The target is a NifB/NifX family molybdenum-iron cluster-binding protein from Methanomicrobiaceae, or possibly one domain of it.

Target sequence: MKIAVAKDENIVAEHFGHCHQYALFTVENNQIIEEKLLDAPEHAPGVIPKFLSENGANVVLAGGMGQGAISLFNEMGITVYLGVCGTIEEAIQKYIDGSLVSGQNVCDH

Starting binder: NSPEEEEEDAGMSVEELQERAWRLMERIDRLRERVRVSRELADRFYDLYDLWLVMGDWSKAMLREMIRRLREILREVERLAQ

Predicted starting complex, target first:
């Protein structure tokens, strides 16, 4: 299973569409077996689901995302966790532990 | 949209409309960094911005409606930046 985390330095990006990088985690048997840093793709219509699919991501973690985008990700079978705050390390560990709760579609900062 | 804007958009290809939507989003993004926009206005903008990044199958009609909404947002941001 592969999880993409919208990245702003060492924290989860506040807004999905404005991050410059993603941290891609490969998790097997509740263990991180690989971590890759990916640059966000060049801006183009519909580019993000293609980018995620090409990298095998099934899950996205971010602070916030627009309602239409949320709906489309769900239709594509990509699970979205929103309202995710704090460090990327904390976020991915909570996801693995099963304690990550998808919060409100904003990250308070 | 003004009548001139509607006529111009009606004559554009999908690719031309996609480029226009992006240019409007870029301009809105630059201007809103220089002013304080309401949460409501920011949410309207980001709904369109994120939809554009995620949706790959755009018809001309969908793009023209998106552009119309982006122009509305741009006018609101421009008034704040006056």
């Amino acid at each position: 299973m592969k999880i993409a985390v919208a990245k702003d330095e060492n924290i989860v990006a506040e807004h999905f569409g404005h991050c410059h990088q993603y941290a891609l985690f490969t998790v097997e048997n509740n263990q991180i077996i690989e971590e890759k840093l990916l640059d966000a793709p060049e801006h183009a219509p519909g580019v993000i689901p293609k980018f995620l699919s090409e990298n095998g991501a099934n899950v996205v973690l971010a602070g916030g995302m627009g309602q239409g985008a949320i709906s489309l990700f769900n239709e594509m079978g990509i699970t979205v966790y929103l309202g995710v705050c704090g460090t990327i390390e904390e976020a991915i560990q909570k996801y693995i532990d099963g304690s990550l709760v998808s919060g409100q579609n904003v990250c308070d900062h | 949209n003004s009548p001139e804007e509607e006529e111009e958009d009606a004559g554009m290809s999908v690719e031309e409309l996609q480029e226009r939507a992006w240019r409007l989003m870029e301009r809105i993004d630059r201007l809103r960094e220089r002013v304080r926009v309401s949460r409501e206005l920011a949410d309207r903008f980001y709904d369109l911005y994120d939809l554009w990044l995620v949706m790959g199958d755009w018809s001309k009609a969908m793009l023209r409606e998106m552009i119309r909404r982006l122009r509305e947002i741009l006018r609101e941001v421009e008034r704040l930046a006056q």

Every structure and outcome here is a computed view of the interface, not a laboratory measurement.

## Mutant 1: D50T + L53F

In the binder's third helix, Asp50 hydrogen-bonds to target His15 and the Gly66 backbone, while Leu53 lies against target Gly17, His43 and Ile48. The mutant scores below the starting design, which remains the baseline. Thr50 turns to target Phe16 and Gly17. Phe53 keeps the main-chain hydrogen bonds to target Gly46, Val47 and Ile48 but leaves Gly17. Either the lost charge or the bulkier ring could be responsible.

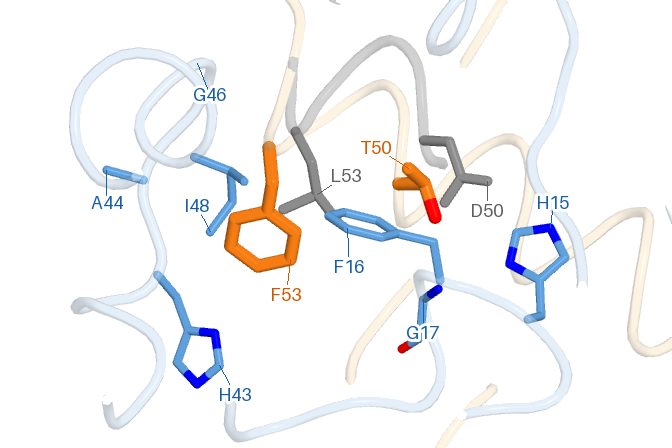
D50T + L53F near target His15, Gly17 and Ile48, with old side chains gray, new ones orange and target residues blue. Each close-up shows one of several predicted models, with close polar atoms joined by dashes; the text goes by what most predictions agree on, which may be fewer bonds.

## Mutant 2: V54Y

Binder Val54 sits among target Phe16, Pro49, Ala69, Leu72 and Phe73. Computed binding goes down sharply, and no reliable complex emerges. This hydrophobic pocket is probably too tight for a tyrosine ring and a poor home for its hydroxyl.

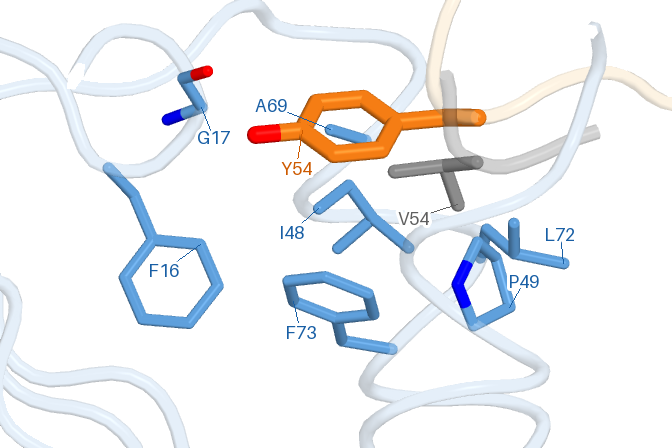
V54Y with target Phe16, Pro49, Ala69, Leu72 and Phe73.

## Mutant 3: R39N

Binder Arg39, further back along the third helix, rests on target Val106. The mutant scores level with the baseline and is not kept. Asn39 touches target His109 instead, suggesting that neither the arginine's length nor its charge matters much.

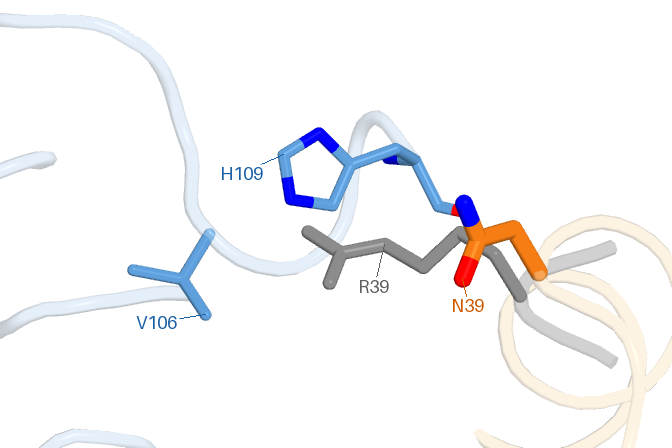
R39N beside target Val106 and His109.

## Mutant 4: R39Y + D50S

These substitutions replace the binder's arginine on target Val106 and its aspartate bonded to His15 and Gly66. The result is a predicted loss. Tyr39 meets target His109, while Ser50 only grazes Phe16, Met65, Gly66 and Ala69. Since position 39 tolerates asparagine, the short, neutral serine is the likelier cause, though it is not tested alone.

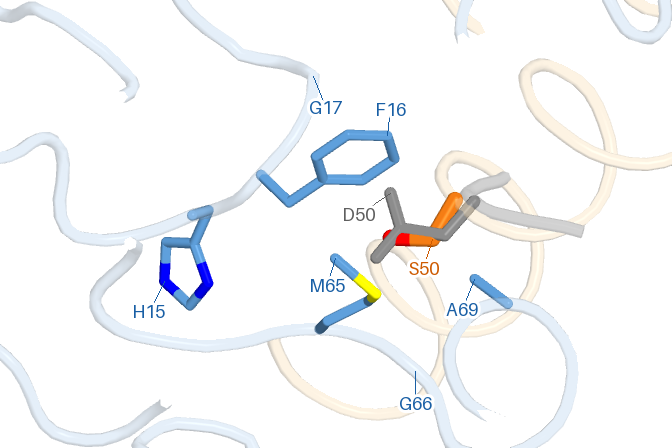
D50S with target His15, Phe16, Met65, Gly66 and Ala69.

## Mutant 5: D50N

Binder Asp50, the partner of target His15 and Gly66, becomes its neutral amide. The mutant scores far below the baseline, with no dependable placement on the target. The shape is nearly unchanged, so the site likely needs the carboxylate, whose oxygens can both accept hydrogen bonds. Why asparagine fares worse than the threonine and serine mutants is unclear.

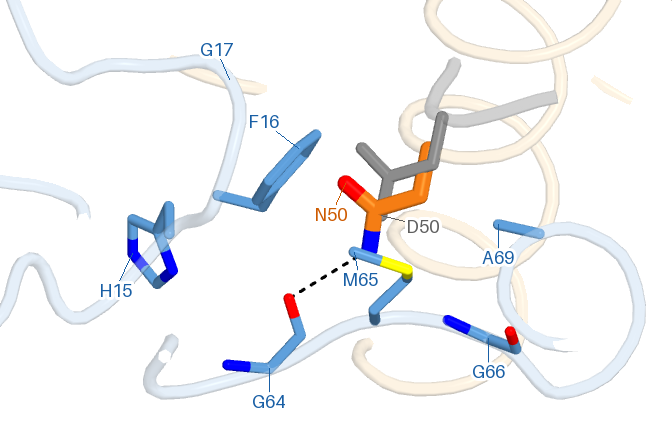
D50N near target His15, Phe16, Gly17 and Gly66.

## Mutant 6: D50Q + L53T

Binder Asp50, at target His15 and Gly66, changes along with Leu53, which covers Gly17, His43 and Ile48. Computed binding goes down. Gln50 bonds to the backbone of target Phe16 and Gly66 and touches Met65. Thr53 retains the main-chain bonds but none of leucine's packing. Lost charge and lost hydrophobic cover may both contribute.

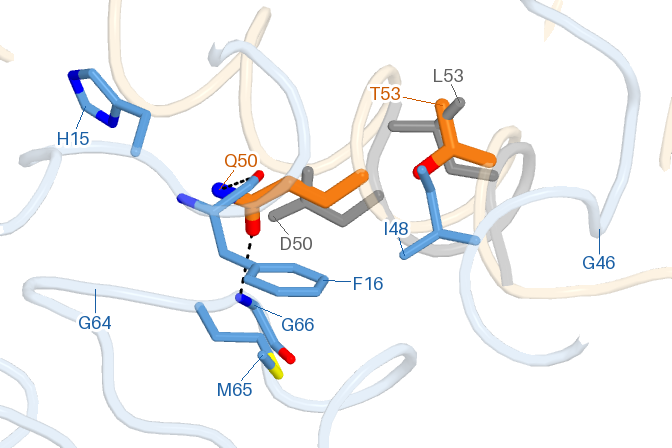
D50Q + L53T with target Phe16, Ile48, Met65 and Gly66.

## Mutant 7: Y49L + V54A

Binder Tyr49 lies on target Gly17 and His18, and Val54 occupies the hydrophobic pocket. This pair scores below the baseline. Leu49 touches only target Gly17. Ala54 still meets Pro49, Ala69 and Leu72 but no longer reaches Phe16 or Phe73. An underfilled pocket is a plausible cause, although the leucine's share is unknown.

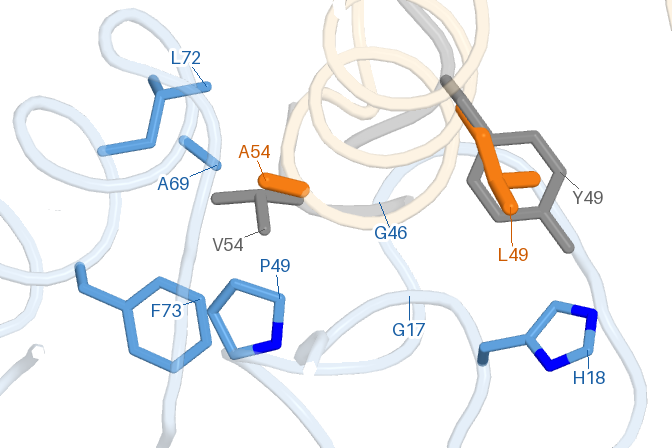
Y49L + V54A with target Gly17, His18, Pro49, Leu72 and Phe73.

## Mutant 8: M55L

Binder Met55, in the loop after the third helix, touches target Leu72 and makes a main-chain hydrogen bond with Gly46. Computed binding holds steady, and the baseline stays. Leu55 reproduces both interactions, as expected from a hydrophobic side chain of similar size.

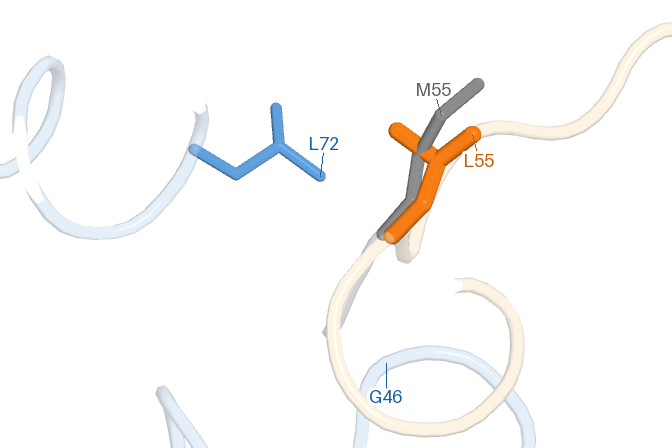
M55L beside target Gly46 and Leu72.

## Mutant 9: W22R + R39V + V54Y + M55H

In the binder's second helix, Trp22 leans on target His43. Arg39 touches target Val106, Val54 fills the pocket, and Met55 meets Leu72. A large predicted loss follows, leaving the binding mode uncertain. V54Y does this by itself, so little can be learned about the other substitutions.

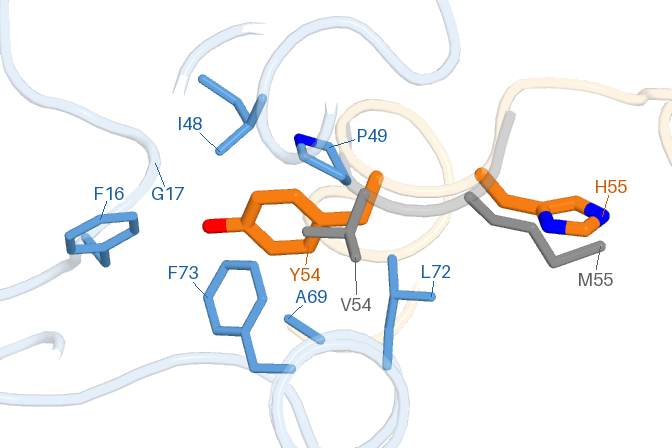
V54Y + M55H with target Phe16, Pro49, Leu72 and Phe73.

## Mutant 10: R39Y + L53Y

Tyrosines replace binder Arg39, on target Val106, and Leu53, on Gly17, His43 and Ile48. The mutant scores below the baseline. Tyr39 touches target His109. Tyr53 adds a hydrogen bond to target His43 and packing on Val47, but gives up Gly17, as Phe53 and Thr53 do. Leucine may simply fit best, though position 53 never changes alone.

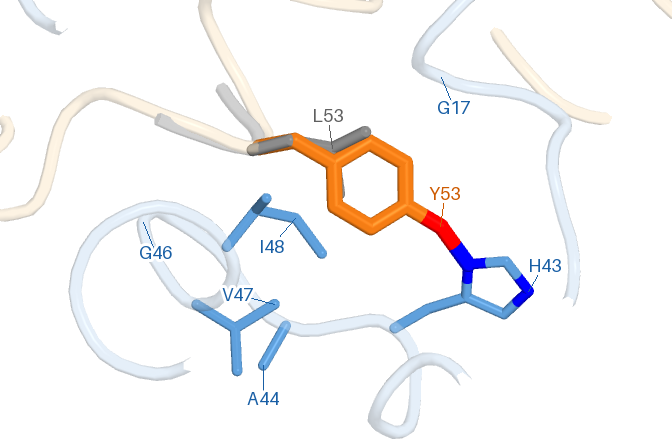
L53Y with target Gly17, His43, Val47 and Ile48.

## Mutant 11: D47E + G56T

Binder Asp47 hydrogen-bonds to the backbone of target Gln67, and Gly56, in the loop, only brushes Pro45 and Gly46. Computed binding goes up, and this mutant becomes the baseline. Glu47 bonds to the backbone of both target Gln67 and Gly68 and lies against Gly66 and Gln67, while Thr56 settles on Gly46. The longer acid plausibly reaches the exposed NH groups at the start of this target helix more easily, but either substitution could supply the gain.

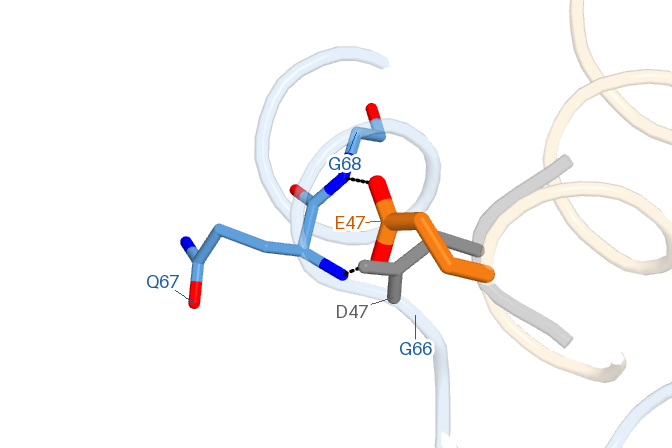
D47E with target Gly66, Gln67 and Gly68.

## Mutant 12: D43R + V54Q

Binder Asp43 has only glancing contact with target Cys107 and His109, whereas Val54 sits in the hydrophobic pocket. The mutant falls far below the new baseline and has no well-defined position on the target. Burying a polar amide in that pocket is probably costly, although the charge reversal at position 43 may contribute.

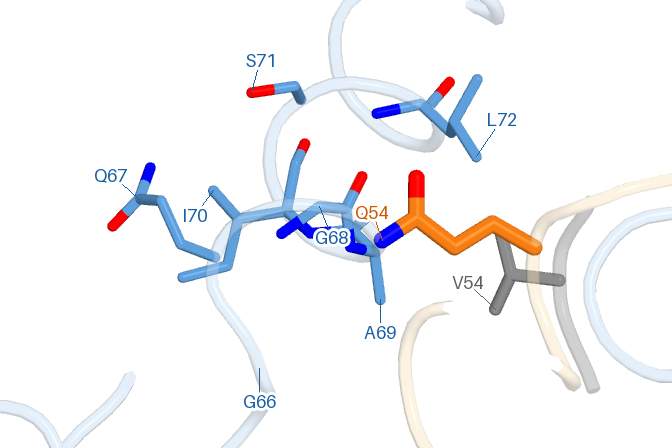
V54Q, laid onto the earlier design's pose, near target Gln67, Ala69 and Leu72.

## Mutant 13: E19L + D43I + Y49L + L51T

Binder Glu19 skims target His43, and Asp43 skims Cys107 and His109. Binder Tyr49 now rests on target His18, and Leu51 on Gly68. Computed binding drops steeply, with no trustworthy arrangement of the chains. Threonine may cover Gly68 poorly and is less at home in a helix than leucine, but the cause cannot be assigned.

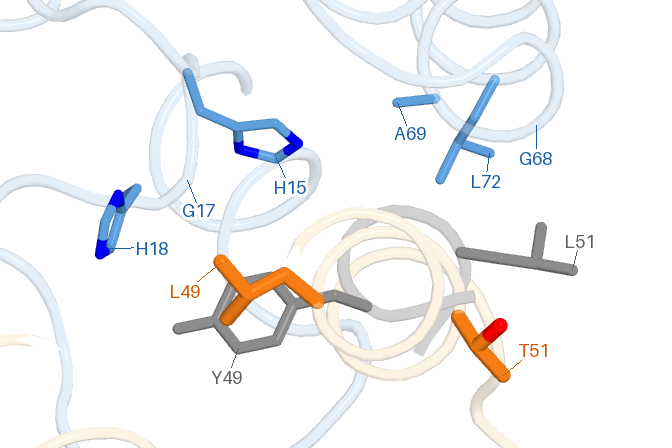
Y49L + L51T with target Gly17, His18, Gly68 and Leu72.

## Mutant 14: N1S + E16Q + D29E + W52Y

Binder Asn1 and Glu16 make no lasting contact with the target. Asp29 bonds to and touches target His18, while Trp52 lies across His43, Ala44 and Pro45. The combination brings a predicted gain and becomes the baseline. Ser1 and Gln16 stay clear of the target, and Glu29 keeps the hold on His18. Tyr52 retains Ala44, Pro45 and the main-chain bond to Gly46 but releases His43, which binder Leu53 touches again. The smaller ring may ease packing, but these contacts do not clearly explain the gain.

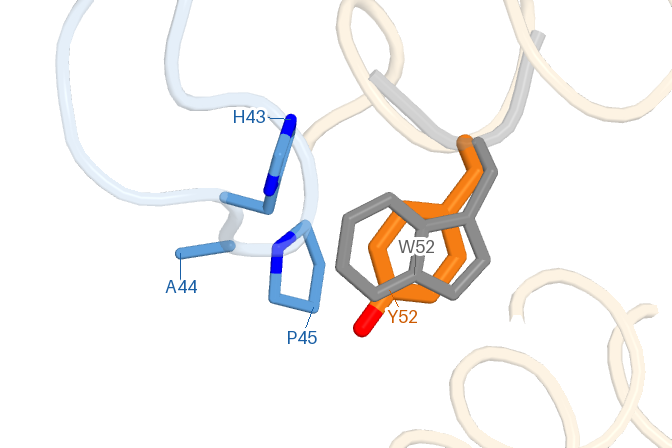
W52Y beside target His43, Ala44 and Pro45.

## Mutant 15: Y49K

In this baseline, binder Tyr49 lies against target Gly17 and His18. The mutant scores above it and is carried forward. Lys49 leaves His18 but still touches Gly17 and now hydrogen-bonds to its backbone, probably because a flexible amine can reach the carbonyl.

Neighbouring contacts shift too. Binder Tyr46 gains target Gly17, and Asp50 trades its His15 bond for one to the Gly17 backbone while also touching Met65. Asp50's value may therefore lie more in binding the target's main chain than in pairing with His15.

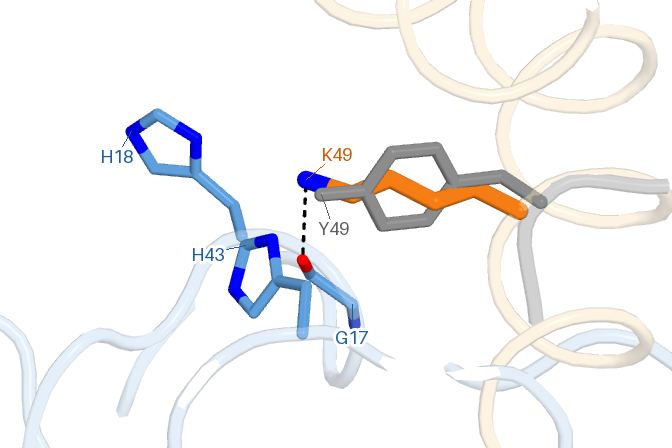
Y49K with target Gly17, His18 and His43.

## Mutant 16: Y46F + E47K + D50N + L51M

Binder Tyr46 covers target His15, Gly17 and His18 and hydrogen-bonds to His18. Glu47 and Asp50 grip the target backbone at Gly17 and Gly66 to Gly68, and Leu51 touches Gly68. The predicted loss is large, and no convincing complex forms. The mutant removes a bonding hydroxyl and both acids, but D50N alone was just as disruptive in the starting design and could account for the result.

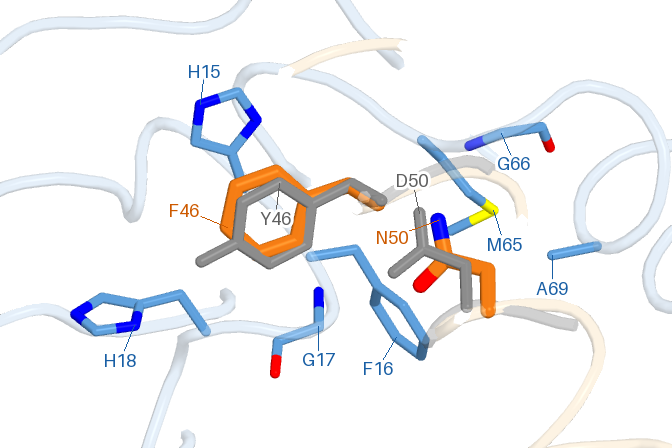
Y46F + D50N, laid onto the earlier design's pose, near target His15, Gly17, His18 and Gly66.

## Mutant 17: L51E

Binder Leu51 rests on target Gly68. With this single substitution, computed binding goes down heavily and the binder's placement becomes unreliable. Glycine leaves a flat patch that a nonpolar side chain can cover. A carboxylate there would likely lose water without gaining a partner, and might repel binder Glu47 and Asp50.

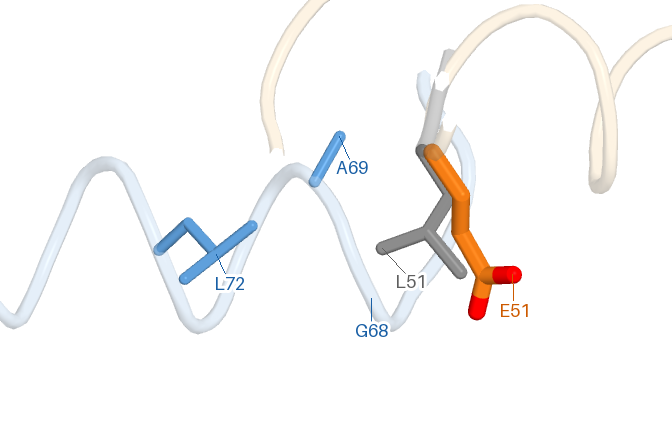
L51E with target Gly68, Ala69 and Leu72.

## Mutant 18: M55K

Binder Met55 still touches target Leu72 and bonds through its main chain to Gly46. The mutant scores about even with the baseline and is not adopted. Lys55 preserves both interactions, presumably laying its hydrocarbon stem on Leu72 with the charge in solvent.

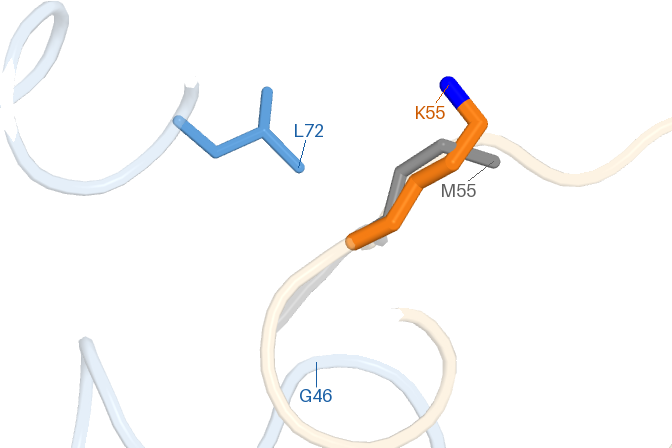
M55K beside target Gly46 and Leu72.

## The final design

Mutant 15 is the best overall, carrying N1S + E16Q + D29E + D47E + Y49K + W52Y + G56T. It scores far above the starting design, and its interface is predicted with confidence.

Final binder: SSPEEEEEDAGMSVEQLQERAWRLMERIERLRERVRVSRELADRFYELKDLYLVMTDWSKAMLREMIRRLREILREVERLAQ

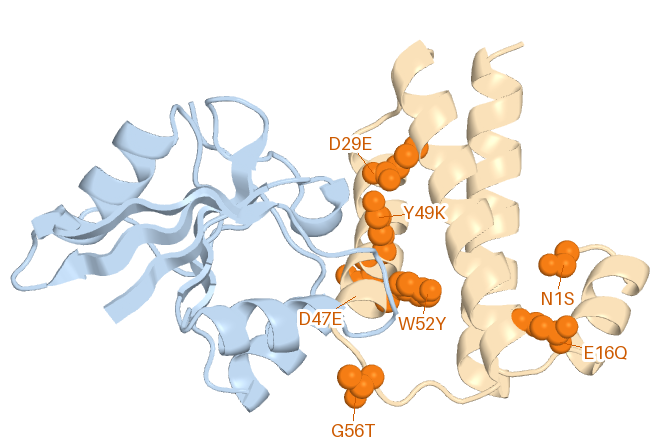
The whole final complex, with the target pale blue, the binder pale orange and side chains that differ from the start as orange spheres.

## What this target wants

The predictions favor a binder whose third helix and following loop combine snug hydrophobic packing with hydrogen bonds to the target's backbone. Binder position 54 prefers valine in the pocket formed by target Phe16, Pro49, Ala69, Leu72 and Phe73. Leucine suits position 51, over target Gly68, and apparently position 53, against Gly17 and Ile48. The main chain of binder residues 52, 53 and 55 anchors the target's Gly46 to Ile48 stretch.

On the polar side, the predictions favor aspartate at binder position 50, bonding to target Gly17 and Gly66, and lysine at 49, bonding to Gly17. Glu47 at target Gln67 and Gly68, Thr56 on Gly46 and Tyr52 on Ala44 and Pro45 all belong to improved mutants, though none is tested alone. Binder Tyr46 and Glu29 hold target His18, while Gln18 and Trp22 rest on target Pro45 and His43. Positions 39 and 55 tolerate the single substitutions tried.

The predictions argue against neutralizing Asp50, placing an acid at 51, or putting a bulky ring at 54. With less certainty, they also disfavor a polar or undersized residue at 54, and an aromatic or small polar one at 53.